Nanobody substitutions against a Burkholderiales response regulator

The target is a response regulator transcription factor from Burkholderiales, possibly a single domain of it.

Target sequence: MQAIASPSSLKVFLVDDSPLICQRLSTLLGAIPGVQVIGTAATQDEARQLESNHADVAIVDMQLRDGSGINVLRNISASGRAIVPIVLTNYADAQFRRQCLQEGARFFFDKSTEFGRVRDTIRQMAEARSAGHPGASS

Starting nanobody, numbered sequentially along the chain: QVQLVESGGGLVQPGGRLRLSCAASGFTGSIAMMQWYRQSPGTERELVAAILVENGLTDYGDSVKGRFTISRDNAKTTVYLEMNSLKPEDTATYYCSADYDYDNYWGRGTQVTVSS

Predicted starting complex, target first:
């Protein structure tokens, strides 16, 4: 079967060391038209490889085995790539939230209460990408 | 209406065991994920355990790894939390949560108290 002519998909990668969360997010986001989950990373080093792979969005957990996820945010910011960082974490303390936003997170979501808001945010980005002017209707 | 009902909490001595249950009812479709959270007064809610209902993949909070086990029944409508080697710091209200239709649903909680 021939692939449809190159519609630009929103390319998302996940940075989380929980296989359960990565599987849940991949299933959830992969069902959205125009969204492609291009990979998962459990470490900041693995995340760097995905950052160079033409990603549009990173969904980042702040507690990673090899260090804090804050370094993933700093690496994205330093890279100059147009990657939108979304934090999704169980550690949602207000001071830490402010730090993540200062380090370049565009969105910050609590895993325990806001899983659906991650999906809605990604869907809106994908719609914006394909439509050109979706902000007027939101 | 959807409902999650926790049971099995109680008072137990350090080193003891408890088994919590969470019965889900009123859900007309499949629940994607079920979870246990806990909260002590003055603290933030903490993830204890999670299970993907479809395939049984699990995850645990660091403070309970190796001591607690999440599981589900064959009908995938009840989840359990098997709690072993209980410590005073495990004292909390334990809440069941379900990821269903892109929303999170919560039970009312069951109290676990670990003291000598």

Nothing here has been measured: every structure and every effect on binding is a model's prediction.

Design 1. We begin with G29F in CDR1 and V53I in CDR2, where neither original residue makes steady contact with the target. Predicted affinity increases greatly, and this becomes the parent, the design we build on. The new side chains make no steady contact either, but the binder's I31 gains a backbone hydrogen bond to target R24, and its M33 now rests against target R24 and F115. The pair may act indirectly by shaping the loops, though we cannot divide the credit.

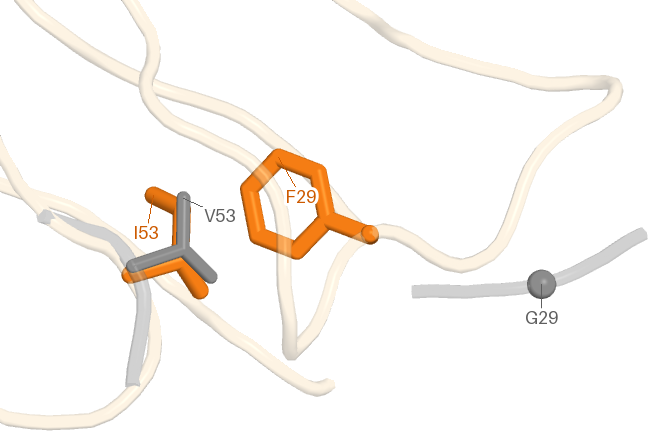
G29F and V53I, with the old binder laid onto the new pose and no target residue near enough to draw; in close-ups, old side chains are gray, new ones orange and target residues blue. Here and below, any dashes link polar atoms that lie close in one sampled model; the text counts only contacts that most of the models share.

Design 2. Next is E54A in CDR2, where the glutamate only grazes target Q23. This is a poorer predicted binder, so E54 stays. Alanine has no steady contact, and losing so faint a touch hardly explains the decline.

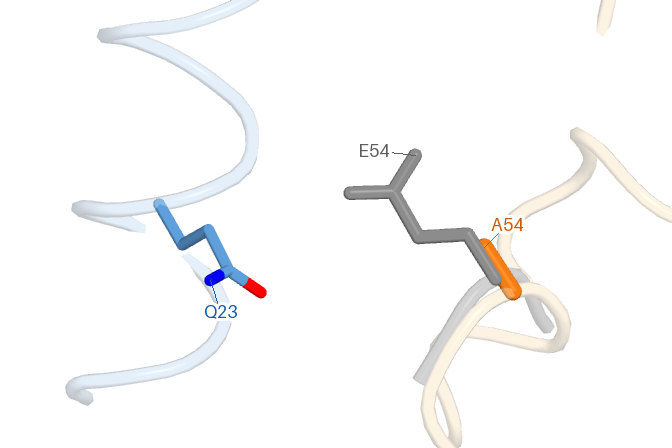
E54A beside target Q23.

Design 3. Here we combine M33Q in CDR1 with Y102F in CDR3. The methionine lies against target L20, I21, R24 and F115, and the tyrosine against target R119. The variant is predicted to bind far more weakly, with no reliable placement on the target. A polar amide may suit that largely hydrophobic patch poorly, but the lost tyrosine hydroxyl could also matter.

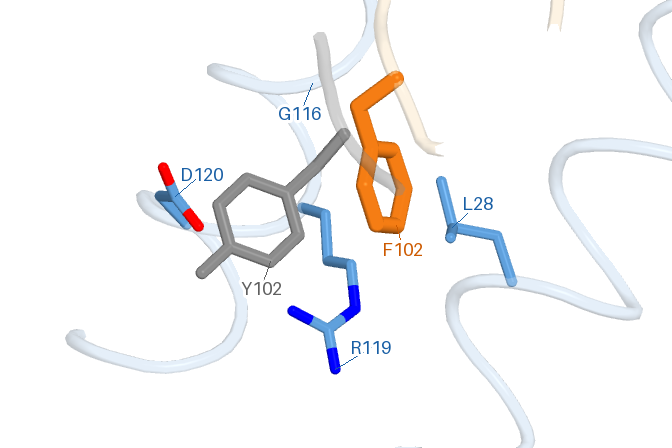
Y102F with target L28, G116, R119 and D120.

Design 4. A32E, in CDR1, replaces an alanine that just brushes target R24. The substitution is expected to reduce affinity. The glutamate lies against R24 without forming a salt bridge, while the binder's I31 and D99 lose their backbone hydrogen bonds to that arginine, and D99 leaves target F115. The larger side chain probably disturbs the existing arrangement, despite its complementary charge.

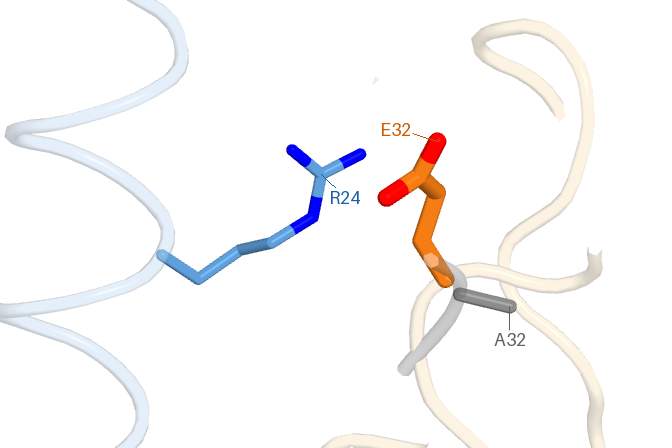
A32E beside target R24.

Design 5. Now take N55D in CDR2 with Y100D in CDR3. The asparagine hydrogen-bonds to target Q23, and the tyrosine makes glancing contact with target R24. Predicted affinity is essentially unchanged, and we keep the parent. Both aspartates preserve those interactions. The binder's D101 gains a salt bridge to R24 and a backbone hydrogen bond to target R119, but binder M33, Y102 and N104 lose packing against target I21, R119 and T113, respectively. Gains and losses may cancel.

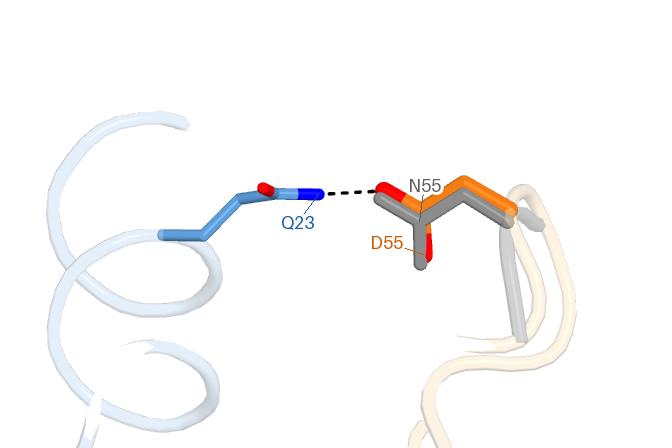
N55D beside target Q23.

Design 6. This design pairs T58P in CDR2 with D99R in CDR3. The threonine skims target L20, while the aspartate forms a salt bridge and backbone hydrogen bond with target R24 and lies against target F115. We get a much poorer predicted binder whose pose is uncertain. Charge reversal beside R24 plausibly turns attraction into repulsion, although proline might also distort the backbone.

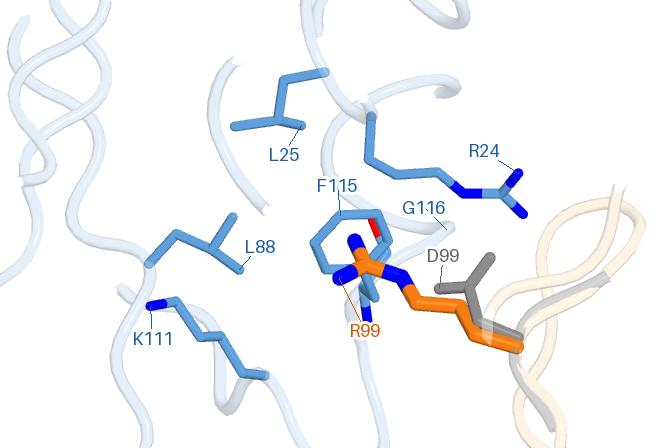
D99R, laid onto the earlier design's pose, with target R24, L25, L88, K111, F115 and G116.

Design 7. L52T changes a CDR2 leucine nestled against target L20, Q23 and R24. Predicted affinity decreases sharply, and no dependable pose emerges. This lone substitution points directly to the leucine's importance. Threonine, shorter and more polar, probably cannot cover target L20 and the nonpolar stems of its neighbors.

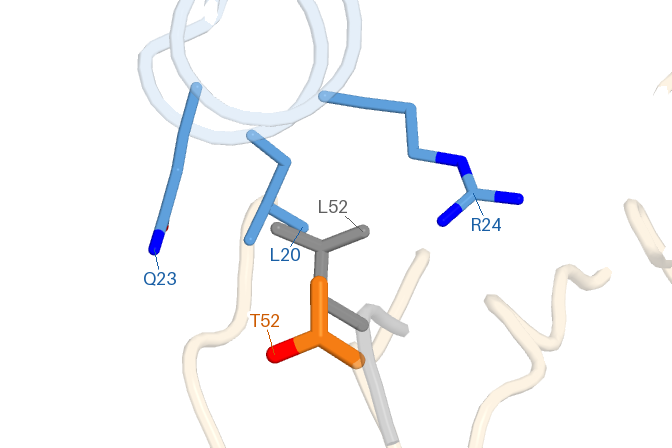
L52T with target L20, Q23 and R24.

Design 8. Further along CDR2 come L57Q and T58S. The leucine sits against target P19 and L20, which the threonine hardly reaches. Together they are expected to hurt binding badly, and the complex cannot be placed with confidence. Putting an amide on that hydrophobic surface is the likelier cause, though the substitutions are not separated here.

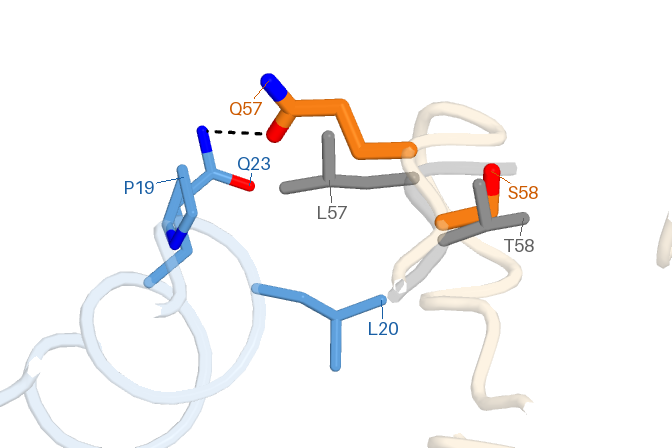
L57Q and T58S with target P19, L20 and Q23.

Design 9. T58Y and Y100E alter binder residues at the fringes of target L20 and R24, respectively. The result is predicted to bind more weakly. The new tyrosine is still marginal, and the glutamate finds no steady partner. Elsewhere, binder M33 and D99 lose target F115, and binder L52 loses R24, suggesting that one or both substitutions loosen the central packing.

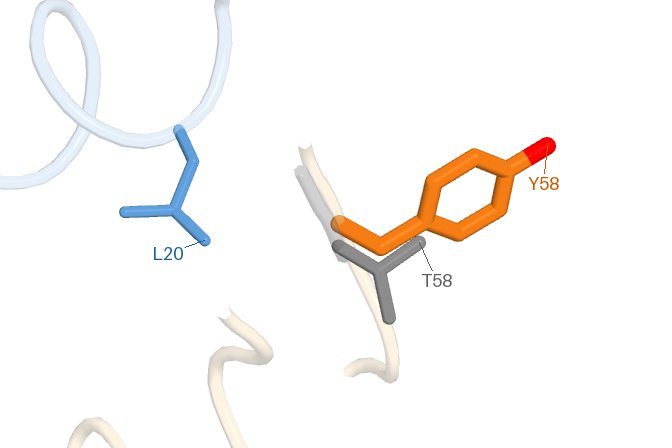
T58Y beside target L20.

Design 10. In CDR3 we combine D99E with Y100D. D99 holds target R24 through a salt bridge and backbone hydrogen bond and touches target F115, while Y100 only grazes R24. This is a better predicted binder and becomes the parent. Both new residues keep those contacts. Binder D101 again engages target R24 and R119, while binder M33 slips off R24 and Y102 off R119. Since design 5 also carried Y100D and gained those D101 contacts, they alone cannot explain the improvement. Glutamate's longer reach may help, but D99E is never tested alone.

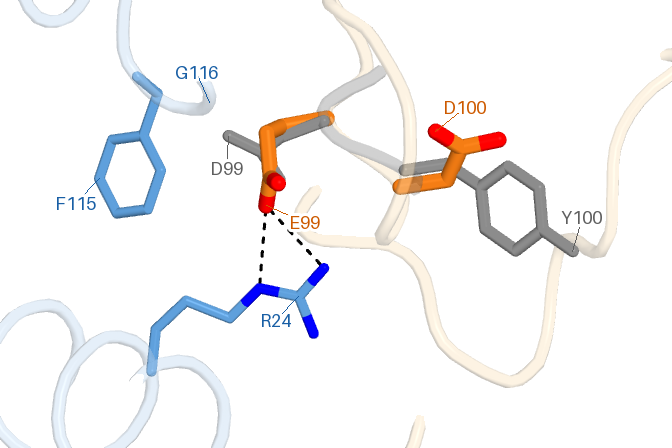
D99E and Y100D with target R24, F115 and G116.

Design 11. L57N replaces the CDR2 leucine that, in this parent, rests on target L20. Predicted affinity decreases steeply. The asparagine gains a hydrogen bond to target Q23 but gives up L20. Together with design 8, this suggests that hydrophobic coverage is worth more here than a polar contact.

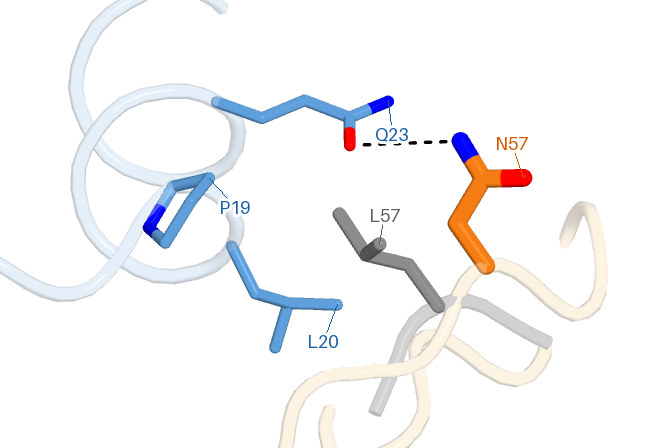
L57N with target P19, L20 and Q23.

Design 12. We revisit E54A, with the glutamate now making no steady target contact. Predicted affinity stays about level, and the parent is retained. Alanine is likewise out of contact. Binder M33 regains target R24 and N55 bonds to target Q23, while framework Y37 leaves target N90 and framework E44 moves away from the like-charged target D93. The contrast with design 2 suggests that this substitution's effect depends on its background.

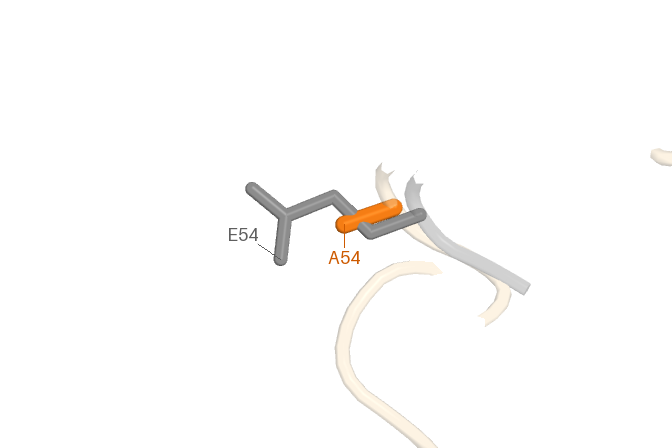
E54A, with no target residue near enough to draw.

Design 13. I31V shortens a CDR1 residue whose backbone hydrogen-bonds to target R24. It is expected to leave affinity much as it is, and is not carried forward. Valine keeps the bond, and binder D101 picks up target L28. A contact made through the backbone presumably has little need of the extra carbon.

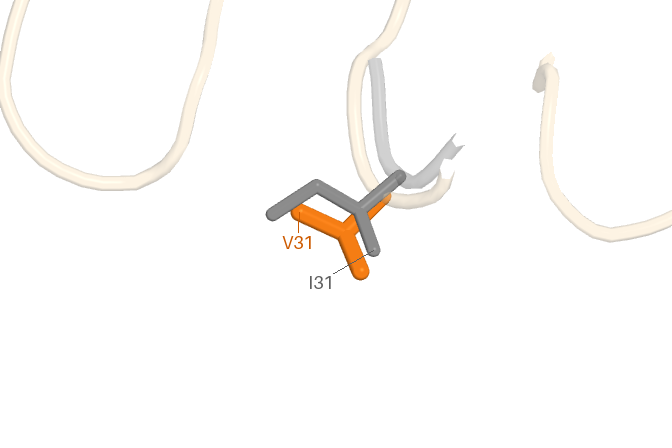
I31V, with no target residue near enough to draw.

Design 14. E99T and N104D both fall in CDR3. E99 makes the salt bridge and backbone bond to target R24 and touches target F115. N104 lies against target S112 and T113 and hydrogen-bonds to the F115 backbone. The pair is expected to reduce affinity. Threonine keeps only the F115 contact, while D104 keeps its hydrogen bond and T113, trading S112 for packing against F115. Binder D100 gains a backbone bond to R24, and framework W106 reaches T113. The missing salt bridge is a plausible cause, though N104D may contribute.

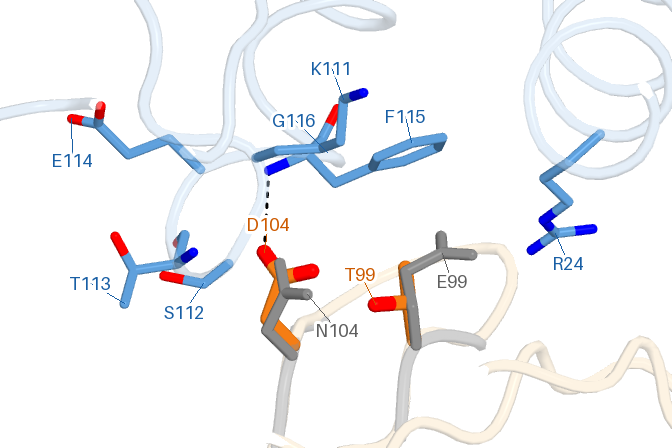
E99T and N104D with target R24 and the stretch from K111 to G116.

Design 15. S30P changes a CDR1 serine that has no steady contact with the target. The variant is predicted to bind more tightly and becomes the parent. Proline makes no steady contact either, but binder A32 settles against target R24 and D101 against target L28. Binder D100 gains a backbone bond to R24 as I31 and E99 lose theirs. Proline may stiffen CDR1 in a favorable shape.

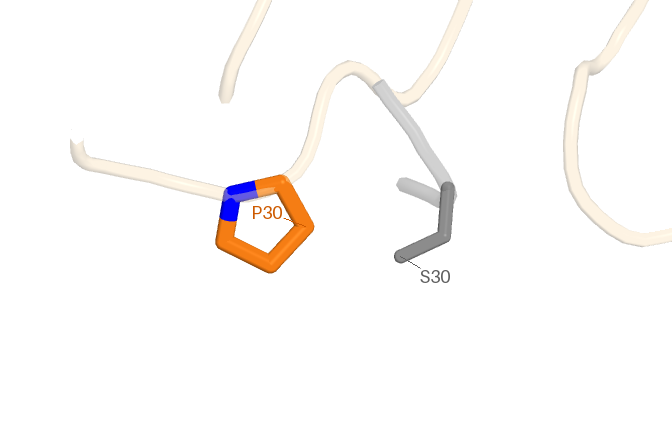
S30P, with the old binder laid onto the new pose and no target residue near enough to draw.

Design 16. Here L52I accompanies E99W. The leucine covers target L20, Q23 and R24, while the glutamate pairs with R24 and touches target F115. This is a far poorer predicted binder, without a trustworthy pose. Tryptophan removes the charge and adds bulk, and isoleucine branches closer to the backbone than leucine, so either could spoil the fit.

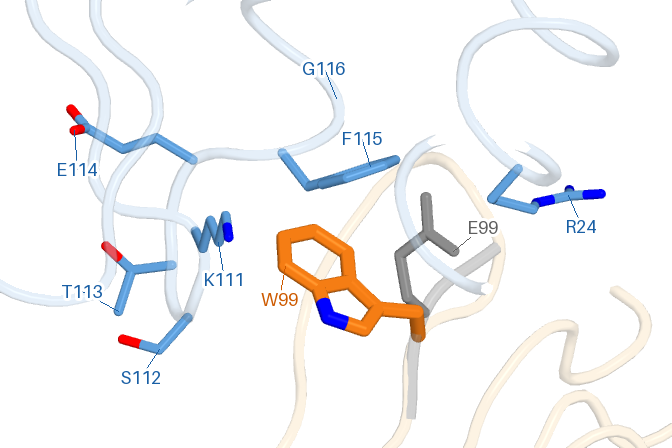
E99W with target R24 and the stretch from K111 to G116.

The best design overall is design 15, which carries G29F, S30P, V53I, D99E and Y100D. It has a confidently modelled interface and is a far better predicted binder than the starting nanobody.

Final sequence: QVQLVESGGGLVQPGGRLRLSCAASGFTFPIAMMQWYRQSPGTERELVAAILIENGLTDYGDSVKGRFTISRDNAKTTVYLEMNSLKPEDTATYYCSAEDDYDNYWGRGTQVTVSS

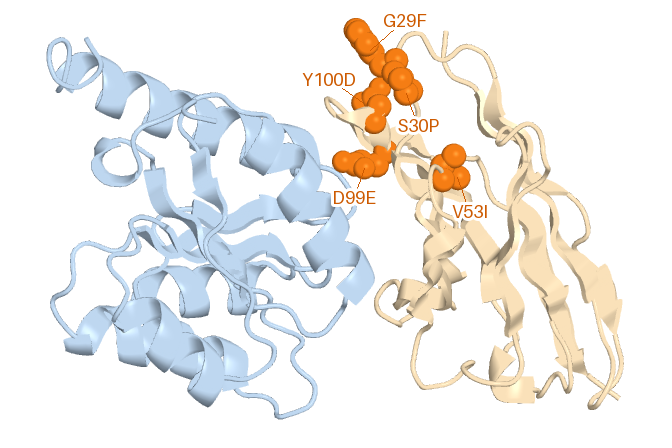
The final complex, with the target pale blue, the binder pale orange and side chains that differ from the start as orange spheres.

So what does this target want? The predictions favor hydrophobic coverage around target L20, with leucines at binder positions 52 and 57 and probably methionine at 33, which also reaches target I21 and F115. They favor acidic CDR3 side chains around target R24, with binder E99 and D101 supplying salt bridges and D100 a backbone hydrogen bond, and a small residue at binder position 32.

Binder D59 hydrogen-bonds to target S18, and N104, along with framework Y37, R45 and W106, holds the region around target S112, although none of these is tested individually. Away from direct contact, the predictions favor P30 and the F29–I53 pair, perhaps for loop shape. They argue against polar replacements for the two leucines and against crowding position 32. Every design that removes the acid at position 99 is also predicted to bind more weakly, though always alongside another substitution.